The binder covered a patch on a MoaD/ThiS family protein made up of an exposed strand, the loops on either side of it and parts of the neighbouring helices. This surface mixed hydrophobic side chains with charged ones, and the binder was a nanobody of 113 residues.

Target sequence: MPIHVKLFGDLRKKVDETISGTASLRLNVDDPEIERISDFLKKFNIGENEVYHIFVNTRYAGLTKKVKDGDKVSLFPANMSVLYKWYFKREENE

Starting nanobody sequence: QVQLQESGGGLVQPGGSLRLSCAASGTTFYLGRAGWYRQAPGKERELVASIYDGRYDFYAESVEGRFTISRDNVKNTLYLQMNSLKPEDTAMYYCRDKETDSWGQGTQVTVSS

Here is the predicted structure of the unmutated complex.
Amino acid sequence: MPIHVKLFGDLRKKVDETISGTASLRLNVDDPEIERISDFLKKFNIGENEVYHIFVNTRYAGLTKKVKDGDKVSLFPANMSVLYKWYFKREENE
Amino acid sequence: QVQLQESGGGLVQPGGSLRLSCAASGTTFYLGRAGWYRQAPGKERELVASIYDGRYDFYAESVEGRFTISRDNVKNTLYLQMNSLKPEDTAMYYCRDKETDSWGQGTQVTVSS
């Protein structure tokens, strides 16, 4: 089971320069060399200053957060607003 | 140089399925970074799905869960399995090898309601 990554905003263009529009880019990552968020950033040449919000399994995270198969990661650029409550409403699973 | 030929397009009803193929030929074939793009009339070409190093699959949000990209290294062929097709999926579909920045000529997919 891979790591599931969503890239938002201009971060998507680091993966594919032809991307336009506003929808997220969805990635399945099956690469054992990716152990932390920073490893993913390095792989796609994403500068640490280009990522402002990182979420792992609906929780806010940092660059050194360890990731494993099945984790859900969202990466937002510095110039994009995020409504934390709206984005993570599933946190309250009954 | 890599030469790319798409096939498998056609006319299909909403909810139907199609499988696109992209045959690659040349002196060296390795679709390590390759993808499918589409262009509807009057719109910009957009990414549909791609692979990178055999360890990463990328999908546009609009097709996630419905389309699957894959490759067959023996046949040097990239595939796009398209399920649950919708009229908005109607477009010319292109294969691209990112290693050589090569494009095929396209195959038409038409989903008629």

Residues are numbered sequentially along each chain, without an antibody numbering scheme. All structures and all effects on binding were computed, not measured, and reflect how a structure prediction model judged the interface.

In the starting design, the nanobody's CDR2 ran along the target's strand and the loop after it, making backbone hydrogen bonds to Arg26, Asn28 and Asp30. Framework and CDR3 residues met the target's acidic loop at Asp16 and Glu17. Each mutant was made from the best design so far, called the current lead, and compared with it.

The first mutant changed arginine 55 to phenylalanine and tyrosine 56 to leucine, and was predicted to weaken binding greatly. In CDR2, Arg55 had made the backbone bond to the target's Asp30. Tyr56 had rested against the target's Val29, Asp31, Lys43 and Phe44 and hydrogen-bonded to Asp31. The model could not place the mutant reliably, so its contacts were unknown. Losing the tyrosine's ring and hydroxyl was a plausible cause, though the two edits were not separated.

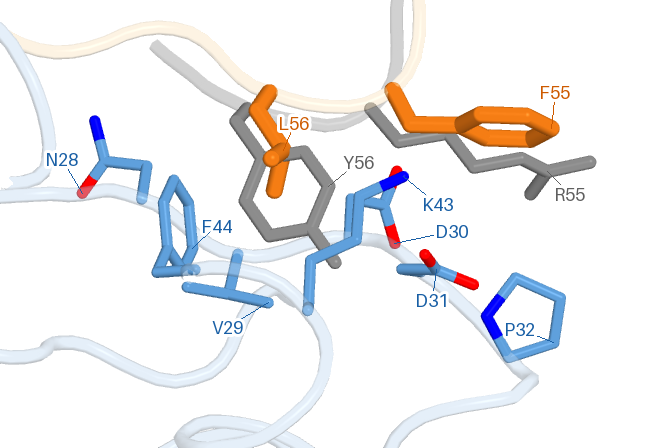
Arginine 55 to phenylalanine and tyrosine 56 to leucine near the target's Asp30, Asp31, Lys43 and Phe44, with old side chains gray, new ones orange and target residues blue. The close-ups each come from a single predicted structure, whose polar contacts are dashed; the text goes by what most predictions agree on, which may be fewer bonds.

Changing aspartate 57 to asparagine made the nanobody less likely to bind, by the model. This CDR2 residue kept its backbone hydrogen bond to the target's Asn28 but no longer nestled against that residue. Since the two side chains are nearly the same size, the lost negative charge may have mattered.

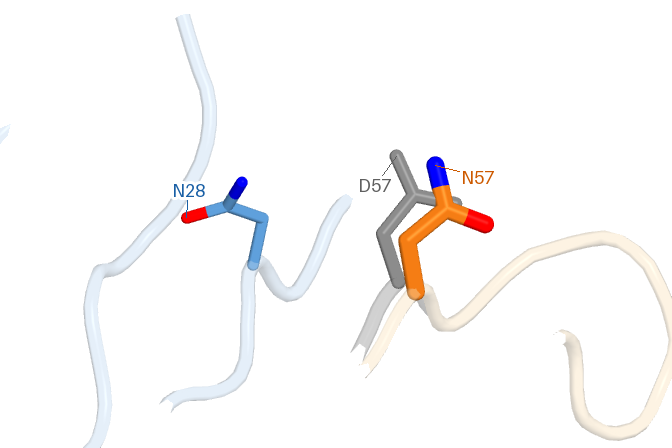
Aspartate 57 to asparagine beside the target's Asn28.

The next mutant combined aspartate 57 to glycine with arginine 96 to isoleucine, and predicted binding weakened. Gly57 lost the backbone bond and only grazed the target's strand, while Ile96 in CDR3 could not replace the arginine's salt bridge to the target's Glu17. The binder's Leu47 also left the target's Asp16 and Ile19, and its Arg55 lost the bond to Asp30. Either a more flexible backbone or the missing charge pair could have loosened the interface.

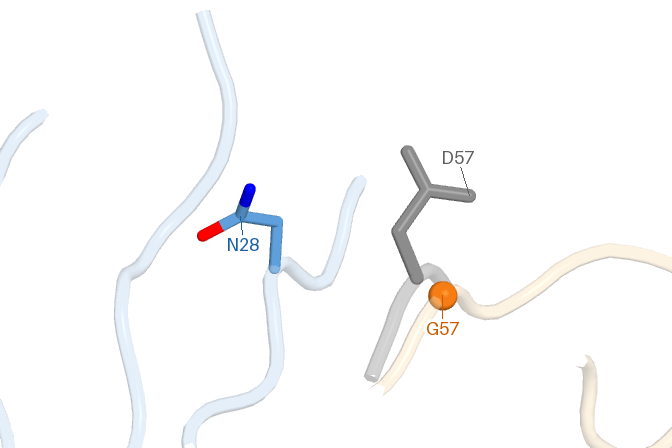
Aspartate 57 to glycine beside the target's Asn28.

Arginine 55 to tyrosine together with aspartate 57 to glutamate was predicted to strengthen binding, and this mutant became the current lead. Tyr55 kept the contacts with the target's Asp30 and Asp31 and added Pro32, whose ring is a good partner for an aromatic side chain. Glu57 preserved the negative charge and the backbone bond to Asn28, though not the snug fit against it. The binder's Lys98 also gained a hydrogen bond to the backbone of the target's Val15. Neither edit could be credited alone.

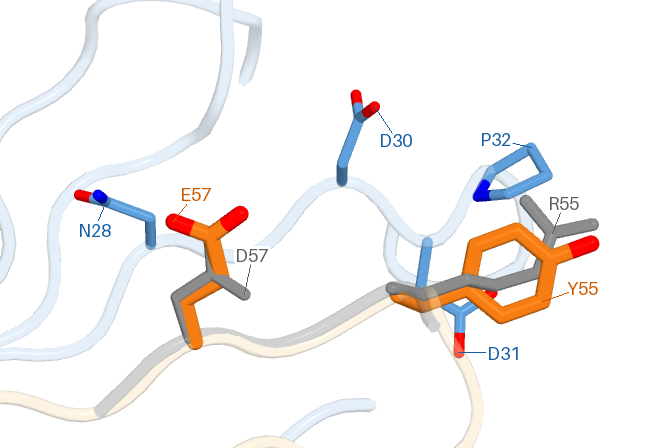
Arginine 55 to tyrosine and aspartate 57 to glutamate with the target's Asn28, Asp30, Asp31 and Pro32.

With leucine 31 changed to glycine, the model rated binding less likely. Neither residue made steady contact with the target from this CDR1 position, so the contacts did not explain the result. Glycine may have made the loop too flexible.

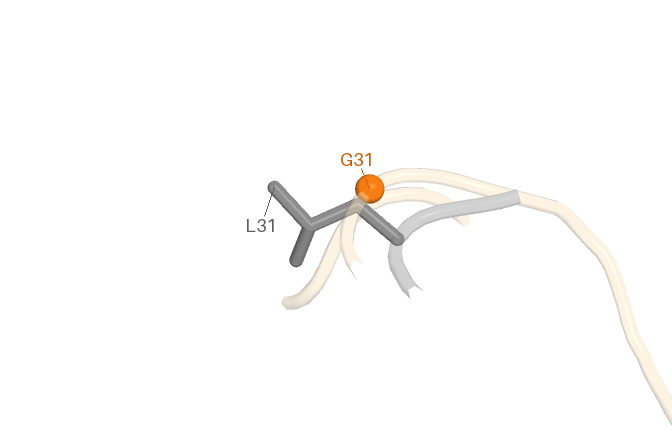
Leucine 31 to glycine, with no target residue close enough to draw.

Lysine 98 to methionine was predicted to weaken binding sharply. From CDR3, the lysine had formed a salt bridge with the target's Asp16 as well as the bond to Val15, whereas methionine only brushed both. The binder's Leu47 lost its contacts with Asp16 and Ile19, and its Arg96 lost the bridge to Glu17. Methionine offers similar length without the charge, which suggested that the charge helped hold this whole side of the interface.

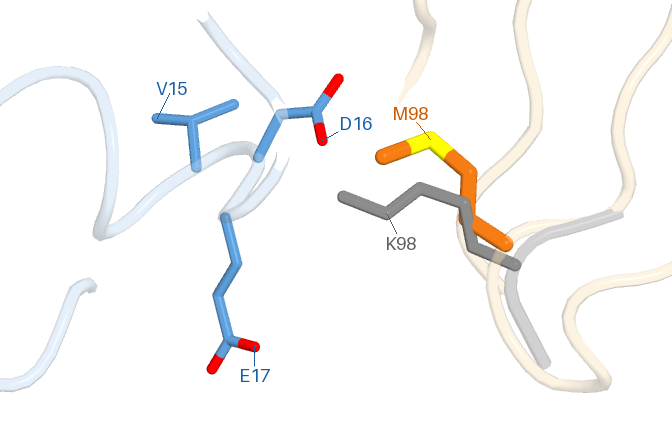
Lysine 98 to methionine near the target's Val15, Asp16 and Glu17.

Changing tyrosine 30 to asparagine left predicted binding about the same, and the edit was not kept. This CDR1 position had no lasting contact with the target before or after.

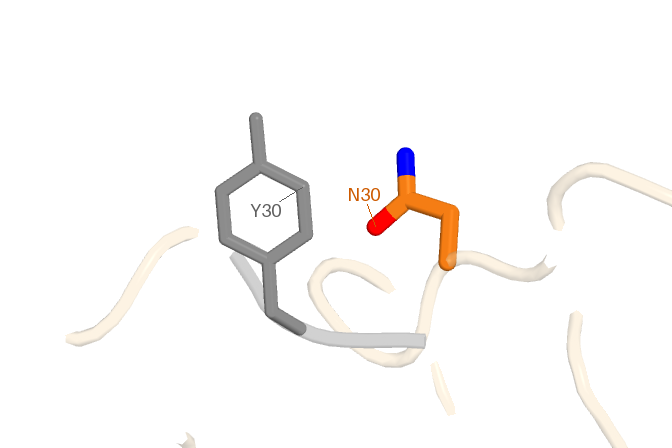
Tyrosine 30 to asparagine, with the old binder laid onto the new pose and no target residue near enough to draw.

Tyrosine 56 to methionine made binding far less likely, by the model. The tyrosine had lain between the target's Val29, Asp31, Lys43 and Phe44, and without it no dependable arrangement of the complex emerged. This single edit isolated the importance of position 56. Like leucine earlier, methionine was hydrophobic but lacked both a flat ring and a hydroxyl for Asp31, either of which the site may have needed.

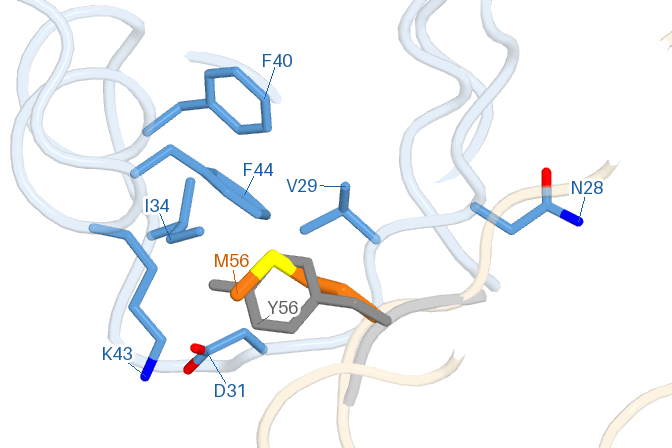
Tyrosine 56 to methionine among target residues including Val29, Asp31, Lys43 and Phe44.

When lysine 98 was changed to threonine, predicted binding fell steeply. The short, neutral side chain made no steady contact with the target. The binder's Arg33 picked up a hydrogen bond to the backbone of Val15, but the lysine's salt bridge to Asp16 was gone. Across the interface, the binder's Tyr52 came away from the target's Lys43 and Phe44.

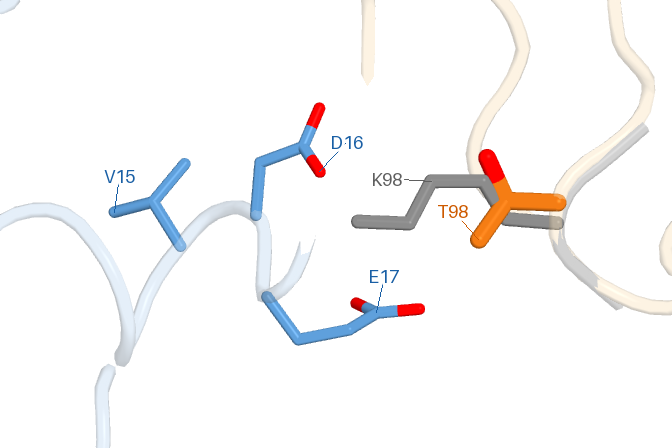
Lysine 98 to threonine near the target's Val15, Asp16 and Glu17.

Lysine 98 to asparagine was predicted to weaken binding, though less severely. Asn98 also failed to engage the target, and Tyr52 again lost its contacts. This time the binder's Arg33 both bonded to Val15 and formed a salt bridge with Asp16. That substitute positive charge may have softened the loss.

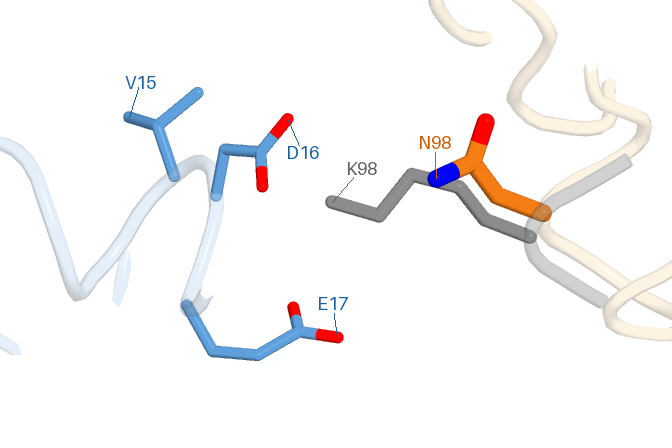
Lysine 98 to asparagine near the target's Val15, Asp16 and Glu17.

A mutant carrying tyrosine 52 to isoleucine and aspartate 53 to glycine was much less likely to bind, by the model. In the current lead, Tyr52 leaned on the target's helix at Lys43 and Phe44, and Asp53 formed a salt bridge with Lys43. The mutant's position on the target was too uncertain for contacts to be read. The pair had removed an aromatic surface and a charge partner from CDR2 at once, so the blame could not be divided.

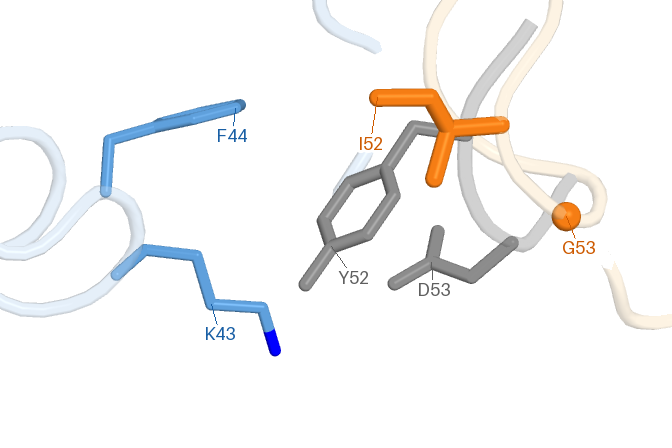
Tyrosine 52 to isoleucine and aspartate 53 to glycine beside the target's Lys43 and Phe44.

Phenylalanine 58 to valine was predicted to strengthen binding greatly, and it was carried forward into the current lead. This CDR2 residue faced a hydrophobic patch on the target. Phenylalanine had touched Val15, Leu25, Leu27 and Phe44, and valine kept all of these except Phe44. The ring may have been too bulky to let the two proteins settle together, and valine's branching close to the backbone also suits an extended strand.

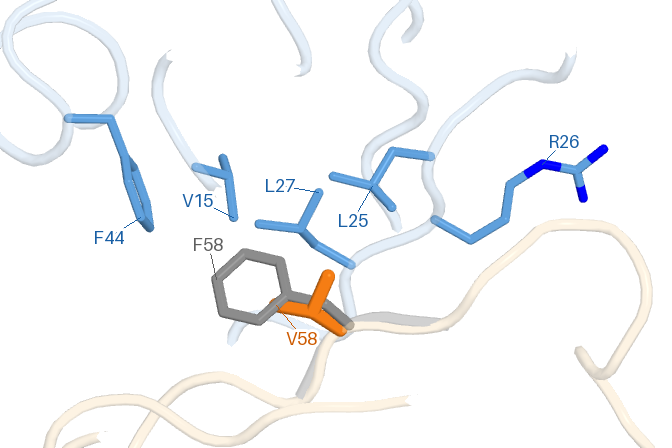
Phenylalanine 58 to valine with the target's Val15, Leu25, Leu27 and Phe44.

Glycine 32 to tyrosine with glutamate 99 to aspartate made no real difference to predicted binding, and the current lead stood. These positions, in CDR1 and CDR3 respectively, did not consistently reach the target with either the old or the new residues.

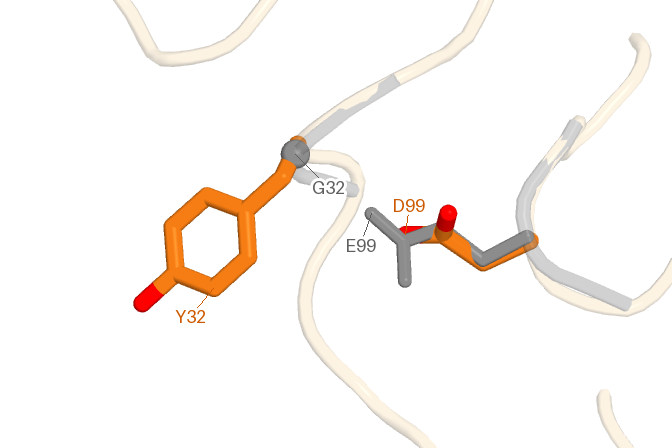
Glycine 32 to tyrosine and glutamate 99 to aspartate, with no target residue close enough to draw.

Tyrosine 30 to asparagine, now made on the lead containing Val58, again left the prediction essentially unchanged and was set aside. As before, neither side chain engaged the target.

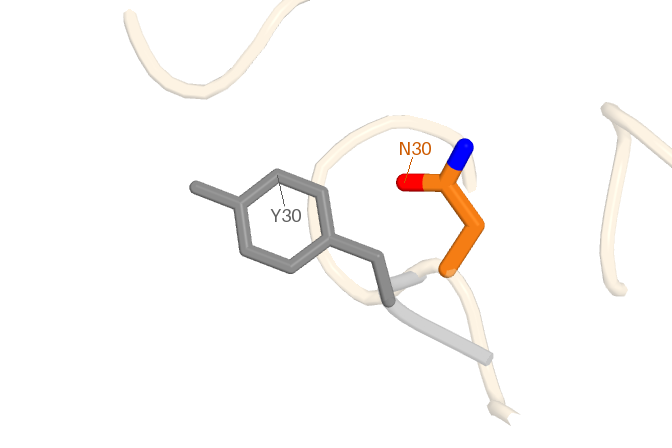
Tyrosine 30 to asparagine, with no target residue within drawing range.

Changing valine 58 to leucine lowered the modelled likelihood of binding. Leucine touched the same target residues, Val15, Leu25 and Leu27, so the contacts alone did not account for the drop. Valine had now outperformed two larger hydrophobic residues, which suggested a tight space, a preference for its strand-friendly shape, or both.

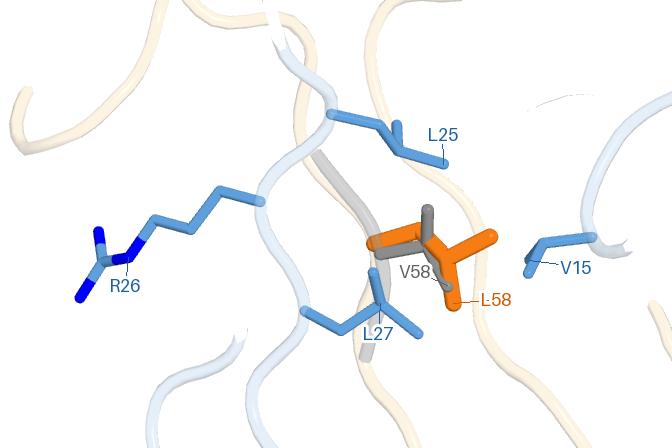
Valine 58 to leucine against the target's Val15, Leu25 and Leu27.

Phenylalanine 29 to alanine was predicted to leave binding much as it was, and was not adopted. This CDR1 position made no steady contact with the target either with or without its ring.

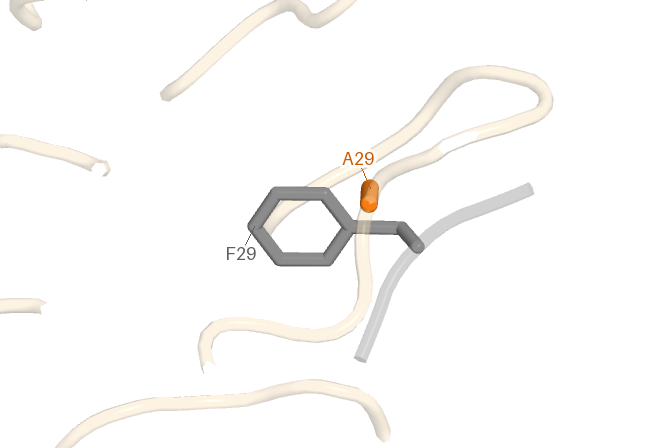
Phenylalanine 29 to alanine, with no target residue near enough to draw.

The best design overall carried arginine 55 to tyrosine, aspartate 57 to glutamate and phenylalanine 58 to valine, all in CDR2. It was far more likely to bind than the starting nanobody, by the model, and its interface was predicted with confidence.

Final nanobody sequence: QVQLQESGGGLVQPGGSLRLSCAASGTTFYLGRAGWYRQAPGKERELVASIYDGYYEVYAESVEGRFTISRDNVKNTLYLQMNSLKPEDTAMYYCRDKETDSWGQGTQVTVSS

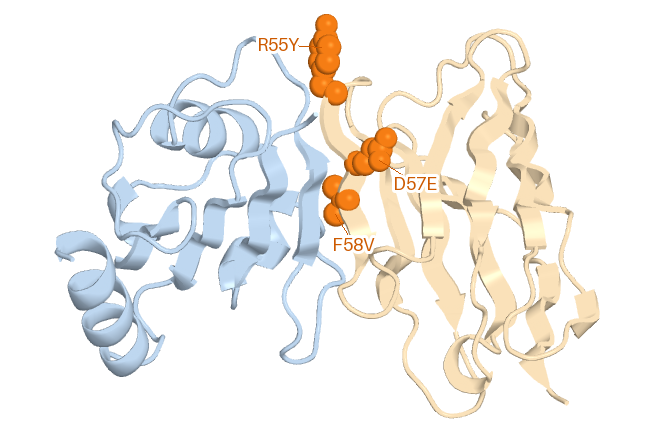
The whole final complex, with the target pale blue, the binder pale orange and the side chains that differ from the start as orange spheres.

For this target, the predictions favored a CDR2 paired with the exposed strand and following loop, through backbone bonds from binder positions 55, 57 and 59 to the target's Asp30, Asn28 and Arg26. They favored tyrosine at 56, between the target's Asp31 and Phe44, and a compact valine at 58, against Val15, Leu25 and Leu27. Tyrosine at 55 and glutamate at 57 were supported only as a pair.

Around that core, the favored design matched the target's charges. The binder's Lys98 and Arg96 faced Asp16 and Glu17, and its Asp53 faced Lys43, although only Lys98 was tested alone. In the framework, Glu61 and Glu64 paired with the target's Arg26, and Tyr37 and Leu47 met the acidic loop, but none of these was varied. The predictions argued against a neutral residue at 98, a nonaromatic one at 56, larger hydrophobic residues at 58, asparagine at 57, glycine at 31, and replacing Tyr52 and Asp53 together.